Design review of a minibinder against a YecA family protein

The target was a YecA family protein from Pseudomonadota. Its site was a largely helical surface, with a hydrophobic patch flanked by acidic side chains.

Target sequence: MNATTSYADVINSIAQTAAQLTLTAQSAFVQNLLRQFVQNLPADWLDNELDSEKPHYQALFDAVNTQTWQTDSIEQALNALDDIMFAMGDSYPHSTSDAILLMLDMLGFYLSLTAMEEKSAVSDGWVILTAEGYLDYYDQLAEDSSENIDDVAHSFDDWLAHPLTQAAFNHINHALELAKNSSR

Starting binder, 68 residues: MSLEEILYIVKHILFSLAALLIEFRENPDEGPSPEEEEAAEAAFQEAAKLYFAIARELRAQRREKRDR

All structures and outcomes here came from computational prediction of the interface, and none was measured.

The binder's first helix laid Phe15 and Ile22 against the target helix spanning Gly108 to Ala115. Its second helix set Tyr51 and Phe52 on target Trp126 and Leu129, then presented arginines to target Glu132, Asp136 and Asp139. Each mutant was made from the incumbent, the best design so far. Residues below are the binder's unless assigned to the target.

1. Phenylalanine 15 to histidine and isoleucine 22 to threonine: predicted binding deteriorated sharply versus the incumbent. Phe15 had rested on target Leu78, Gly108 and Phe109, and Ile22 on target Leu111, Thr114 and Ala115. The mutant could not be placed reliably, perhaps because both hydrophobic anchors had become more polar.

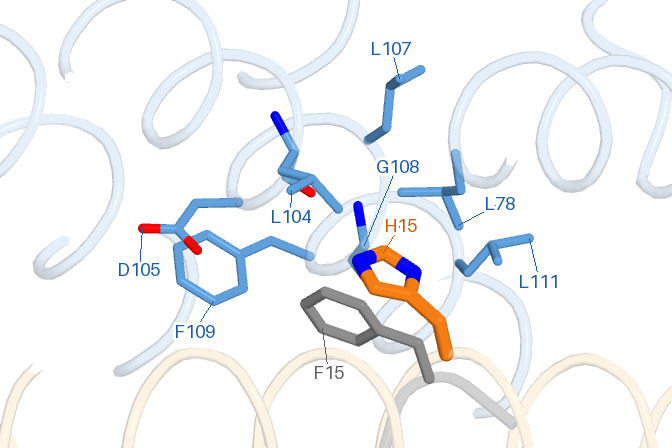
Phenylalanine 15 (gray) to histidine (orange), overlaid on the earlier pose, with target Leu78, Gly108 and Phe109 in blue. In every panel, a dashed line is a polar contact in that particular model; a bond that most other predictions lack is treated as absent in the text.

2. Swapping arginine 25 to histidine, phenylalanine 44 to leucine and arginine 66 to glutamate severely impaired modelled binding. No trustworthy complex emerged. Arg25 had hydrogen-bonded to the target backbone, Phe44 had covered target Ser112, Ala115 and Met116, and Arg66 had paired with target Asp139, which a glutamate might repel.

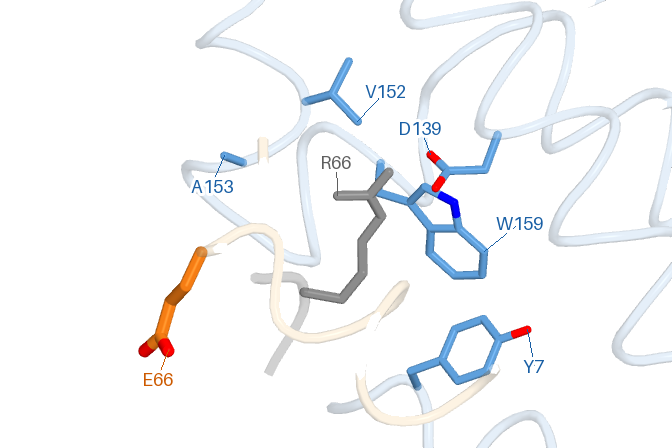
Arginine 66 to glutamate, overlaid on the earlier pose near target Tyr7 and Asp139.

3. For lysine 11 to histidine, phenylalanine 44 to methionine and arginine 68 to glutamate, predicted engagement faded. His11 reached the backbone of target Leu104 but gave up the salt bridge to target Asp105. Met44 retained only target Ala115, and Glu68, in the tail, made no lasting contact. Lost charge pairing and thinner packing may both have mattered.

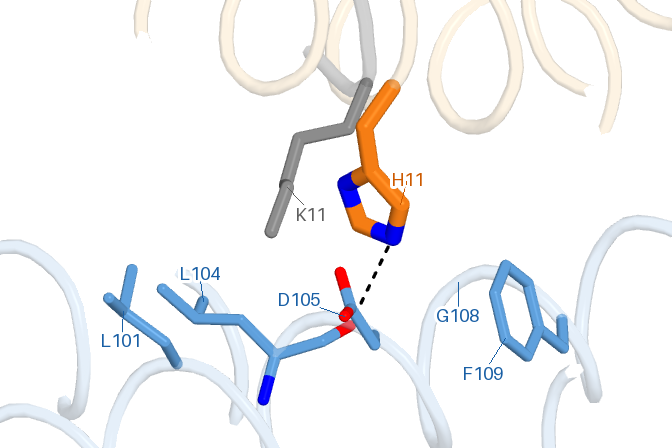
Lysine 11 to histidine beside target Leu104 and Asp105.

4. With lysine 11 to arginine and phenylalanine 52 to aspartate introduced, predicted affinity fell. Phe52 had lain across target Val122, Gly125, Trp126 and Leu129, whereas Asp52 only grazed this nonpolar patch, probably a poor setting for a carboxylate. Arg11 formed no salt bridge here.

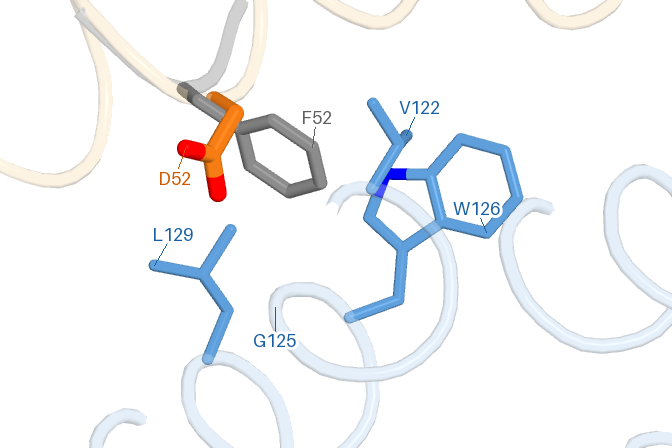
Phenylalanine 52 to aspartate near target Gly125, Trp126 and Leu129.

5. Leucine 21 to serine and phenylalanine 52 to tyrosine: computed binding deteriorated greatly. Position 21 only brushed target Ala115 before and after. Tyr52 kept target Gly125 and Leu129 but left target Val122 and Trp126. These modest shifts did not explain so large a drop.

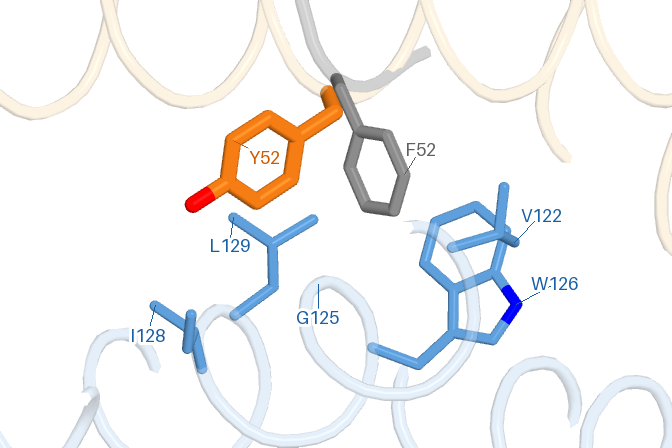
Phenylalanine 52 to tyrosine near target Val122, Gly125 and Leu129.

6. Swapping lysine 11 to arginine, leucine 14 to alanine and tyrosine 51 to phenylalanine improved predicted binding, and this mutant became the incumbent. Arg11 preserved the salt bridge to target Asp105, while Ala14 largely withdrew from target Trp126. Phe51 lost the hydrogen bond to target Asp105 but stayed against target Phe109, Trp126 and Leu129, suggesting that the ring mattered more than its hydroxyl. Phe15 gained packing on target Asp105, and Ala18 on target Ser112. No single swap could be credited.

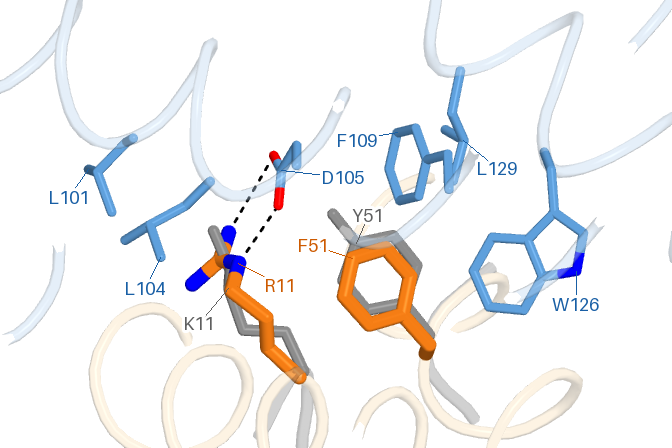
Tyrosine 51 to phenylalanine and lysine 11 to arginine, with target Asp105, Phe109 and Trp126.

7. For phenylalanine 52 to tryptophan and arginine 62 to histidine, modelled engagement faded badly, leaving the binder's placement uncertain. Arg62 had bridged target Asp136 and Asp139, a role that mostly neutral histidine would fill poorly. Tryptophan may also have been too bulky.

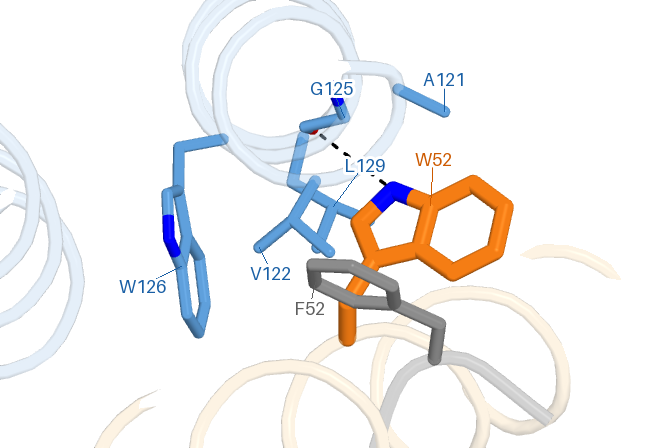
Phenylalanine 52 to tryptophan near target Val122, Trp126 and Leu129.

8. With histidine 12 to asparagine, phenylalanine 44 to glutamate and arginine 66 to lysine introduced, predicted affinity fell steeply. No dependable pose showed whether position 12 still bonded to target Asp82, or position 66 to target Asp139. One plausible cost was putting a charge where Phe44 had met target Met116 and Trp126.

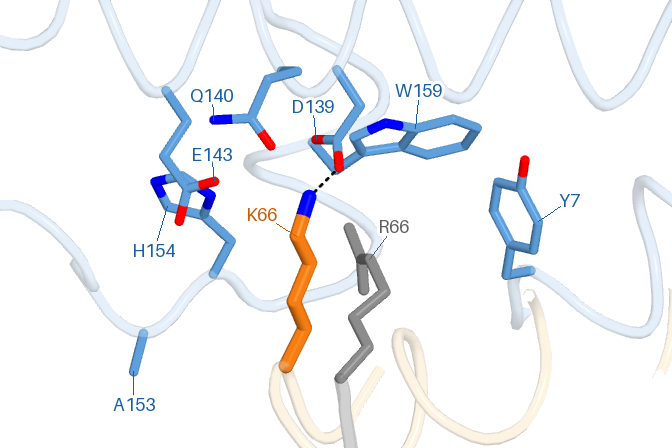
Arginine 66 to lysine near target Tyr7, Asp139 and Glu143.

9. Arginine 11 to threonine and leucine 21 to isoleucine: predicted binding deteriorated heavily, with no convincing complex. Short, neutral threonine could not reproduce the salt bridge to target Asp105. Leu21 had hardly met the target, though its swap could not be ruled out as a cause.

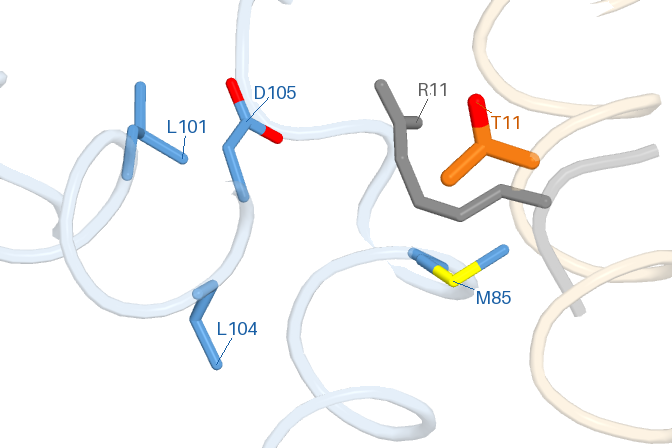
Arginine 11 to threonine beside target Leu101 and Asp105.

10. Swapping tyrosine 8 to aspartate, phenylalanine 52 to tyrosine and arginine 59 to tyrosine scarcely moved computed binding, so the incumbent stayed. Position 8 lost target Asp82 and Leu101. Tyr59 replaced salt bridges with packing along target Glu132, Gly133 and Asp136, and Tyr52 reached target Ile128. New packing may have offset the losses, and Tyr52 appeared tolerable in this combination.

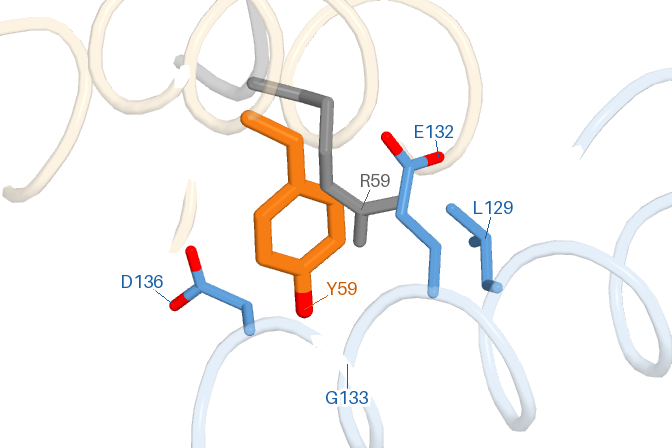
Arginine 59 to tyrosine beside target Glu132, Gly133 and Asp136.

11. For phenylalanine 15 to tyrosine, phenylalanine 52 to leucine and arginine 62 to glutamate, predicted engagement faded sharply. Tyr15 touched target Leu78 and Gly108 but lost target Asp105 and Phe109. Leu52 covered less of its patch, and Glu62 forfeited the salt bridges to target Asp136 and Asp139. Each could have contributed.

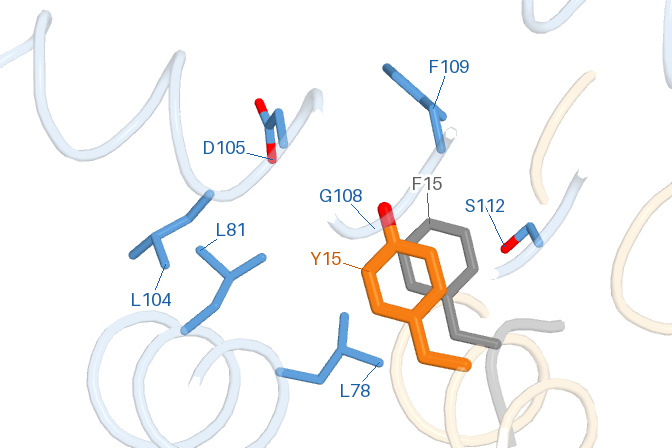
Phenylalanine 15 to tyrosine among target Leu78, Gly108 and Phe109.

12. With leucine 21 to isoleucine, alanine 48 to isoleucine and phenylalanine 51 to tyrosine introduced, expected affinity fell far below the incumbent's. The pose was unresolved. Ala48 had sat directly against target Trp126, so a branched side chain may have crowded the interface. Tyrosine at 51 had already been accommodated in the starting design.

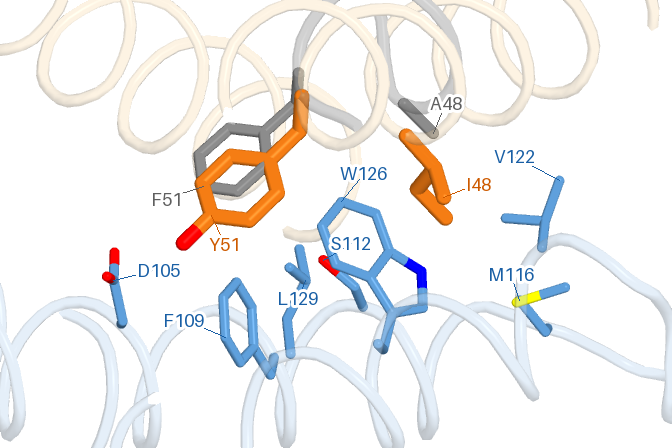
Phenylalanine 51 to tyrosine and alanine 48 to isoleucine, overlaid on the earlier pose near target Phe109 and Trp126.

13. Phenylalanine 15 to leucine, arginine 25 to valine and phenylalanine 51 to valine: modelled binding deteriorated drastically, and no reliable arrangement was found. Both rings had pressed on target Phe109, and smaller replacements probably left gaps. Valine also lacked the group with which Arg25 had held the target's Ala115 backbone and Glu117.

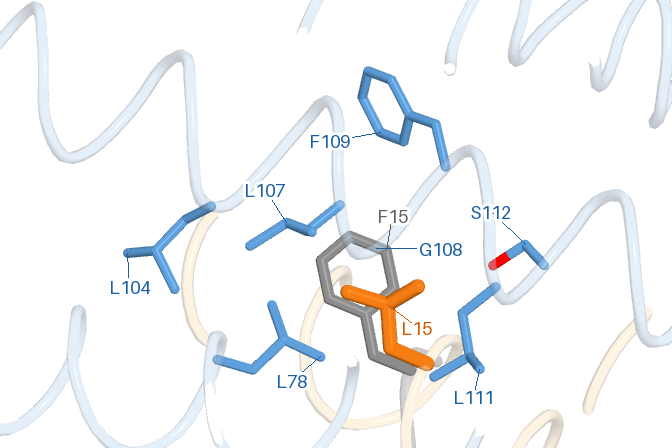
Phenylalanine 15 to leucine, overlaid on the earlier pose near target Gly108 and Phe109.

14. Swapping tyrosine 8 to leucine and phenylalanine 15 to histidine greatly impaired predicted binding. Leu8 lost the hydrogen bond to target Asp82, and His15, like Tyr15, exchanged target Asp105 and Phe109 for target Leu78. Because mutant 10 had tolerated losing Tyr8, position 15 was the likelier cause.

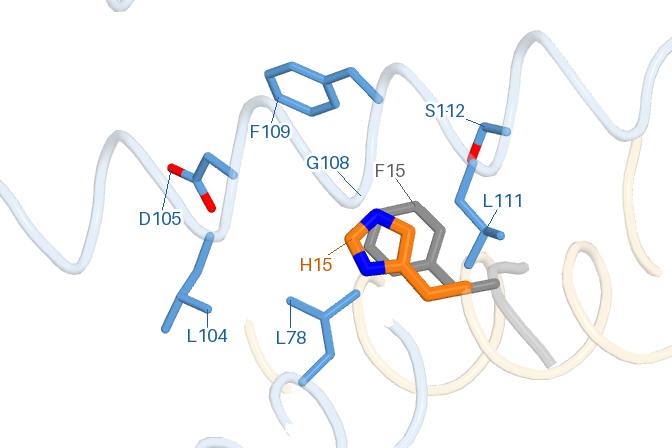
Phenylalanine 15 to histidine among target Leu78, Asp105 and Phe109.

15. For arginine 25 to glutamate, glutamate 26 to tyrosine and alanine 55 to leucine, computed engagement faded severely, with no credible pose. Glu25 may have repelled target Glu117, formerly a salt-bridge partner, and Leu55 may have crowded target Leu129 where alanine had fitted. Glu26 had only skimmed target Thr71.

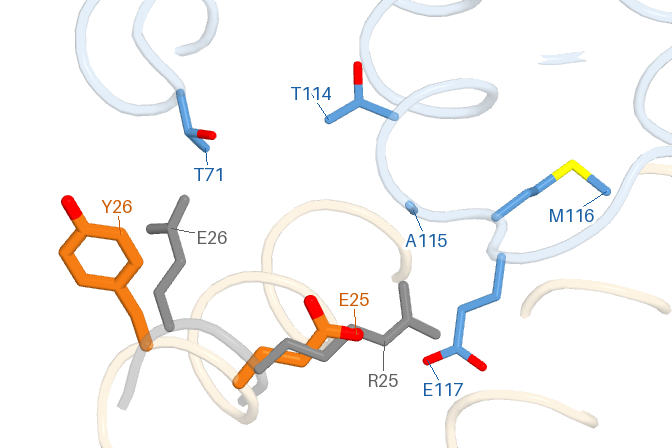
Arginine 25 to glutamate and glutamate 26 to tyrosine, overlaid on the earlier pose near target Thr71, Ala115 and Glu117.

16. With phenylalanine 15 to glutamate and arginine 66 to tryptophan introduced, predicted affinity fell sharply. Glu15 lost target Phe109 and brought charge to a largely nonpolar spot. Trp66 lay against target Tyr7 and Trp159 but surrendered the salt bridge to target Asp139. Its new packing apparently could not cover these losses.

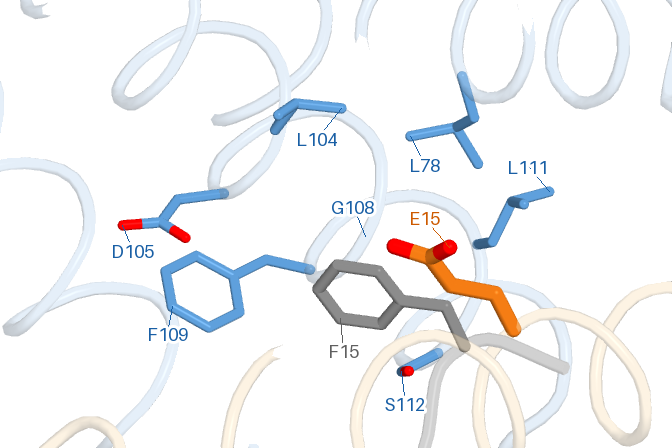
Phenylalanine 15 to glutamate among target Leu78, Gly108 and Phe109.

17. Alanine 48 to glycine and aspartate 67 to glycine: predicted binding improved, making this mutant the incumbent. Gly48 eased away from target Trp126, Phe52 shifted from target Val122 and Trp126 toward target Ile128, and Lys49 picked up target Val122. Position 67, in the tail, had no stable contact either way. Removing a methyl may have let the helix settle, or removing a negative charge may have suited the acidic target, but neither swap was tested alone.

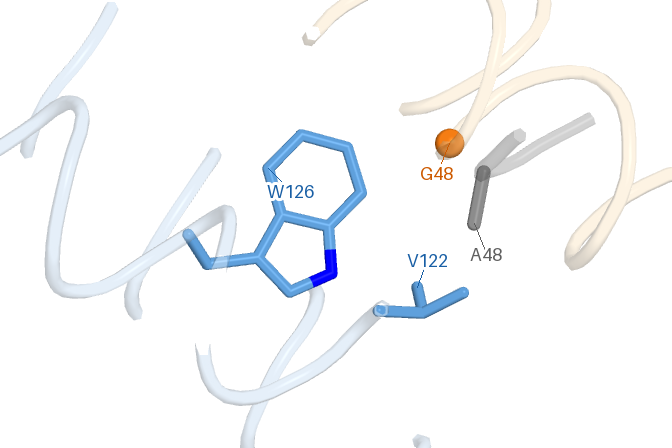
Alanine 48 to glycine beside target Val122 and Trp126.

18. Swapping alanine 18 to serine, phenylalanine 51 to tyrosine and arginine 63 to glutamine impaired modelled binding. Ser18 added a hydrogen bond to target Ser112, and Tyr51 one to target Asp105. Gln63 stayed on target Tyr7 but lost the salt bridges to target Glu132 and Asp136. The new bonds may not have repaid that loss and the cost of burying hydroxyls.

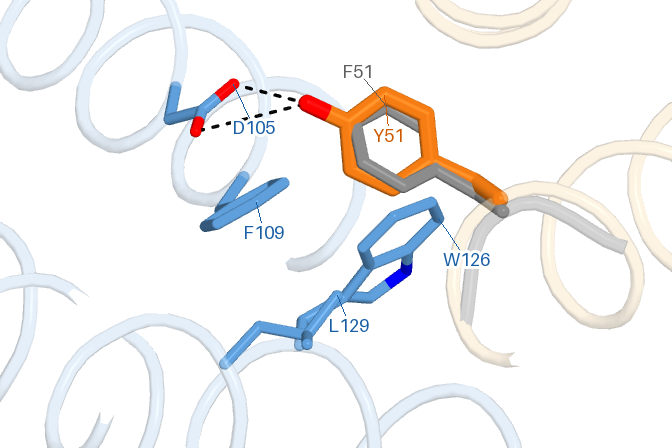
Phenylalanine 51 to tyrosine among target Asp105, Phe109 and Trp126.

Mutant 17 was the best design overall, with a confidently modelled interface and far better predicted binding than the start. It carried lysine 11 to arginine, leucine 14 to alanine, alanine 48 to glycine, tyrosine 51 to phenylalanine and aspartate 67 to glycine.

Final sequence: MSLEEILYIVRHIAFSLAALLIEFRENPDEGPSPEEEEAAEAAFQEAGKLFFAIARELRAQRREKRGR

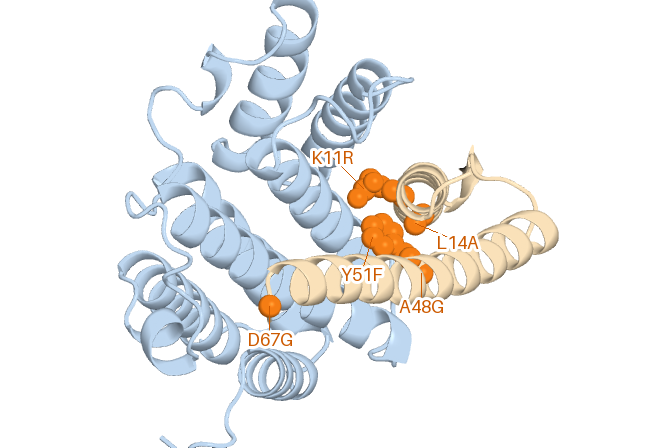
The final complex, with the target pale blue, the binder pale orange and side chains that differ from the start as orange spheres.

The predictions favored a hydrophobic center: Phe15 and Phe51 on target Phe109, Ile22 and Phe44 around target Ala115, and phenylalanine at 52, or tyrosine in one combination, on target Leu129. Small residues suited positions 48 and 55. Around this center they favored arginine, at 11 for target Asp105, at 25 for the backbone of target Thr114 and Ala115, and at 56, 59, 63, 66 and 68 for the target's acidic stretch from Glu132 to Glu143. Tyr8 and Arg59 appeared replaceable in one combination.

Because swaps always came in groups, these preferences remained inferences. The predictions argued against replacing Phe15, putting acids on the hydrophobic patch, adding bulk at 48 or 55, and removing or reversing the positive charges at 11, 25, 62, 63 and 66.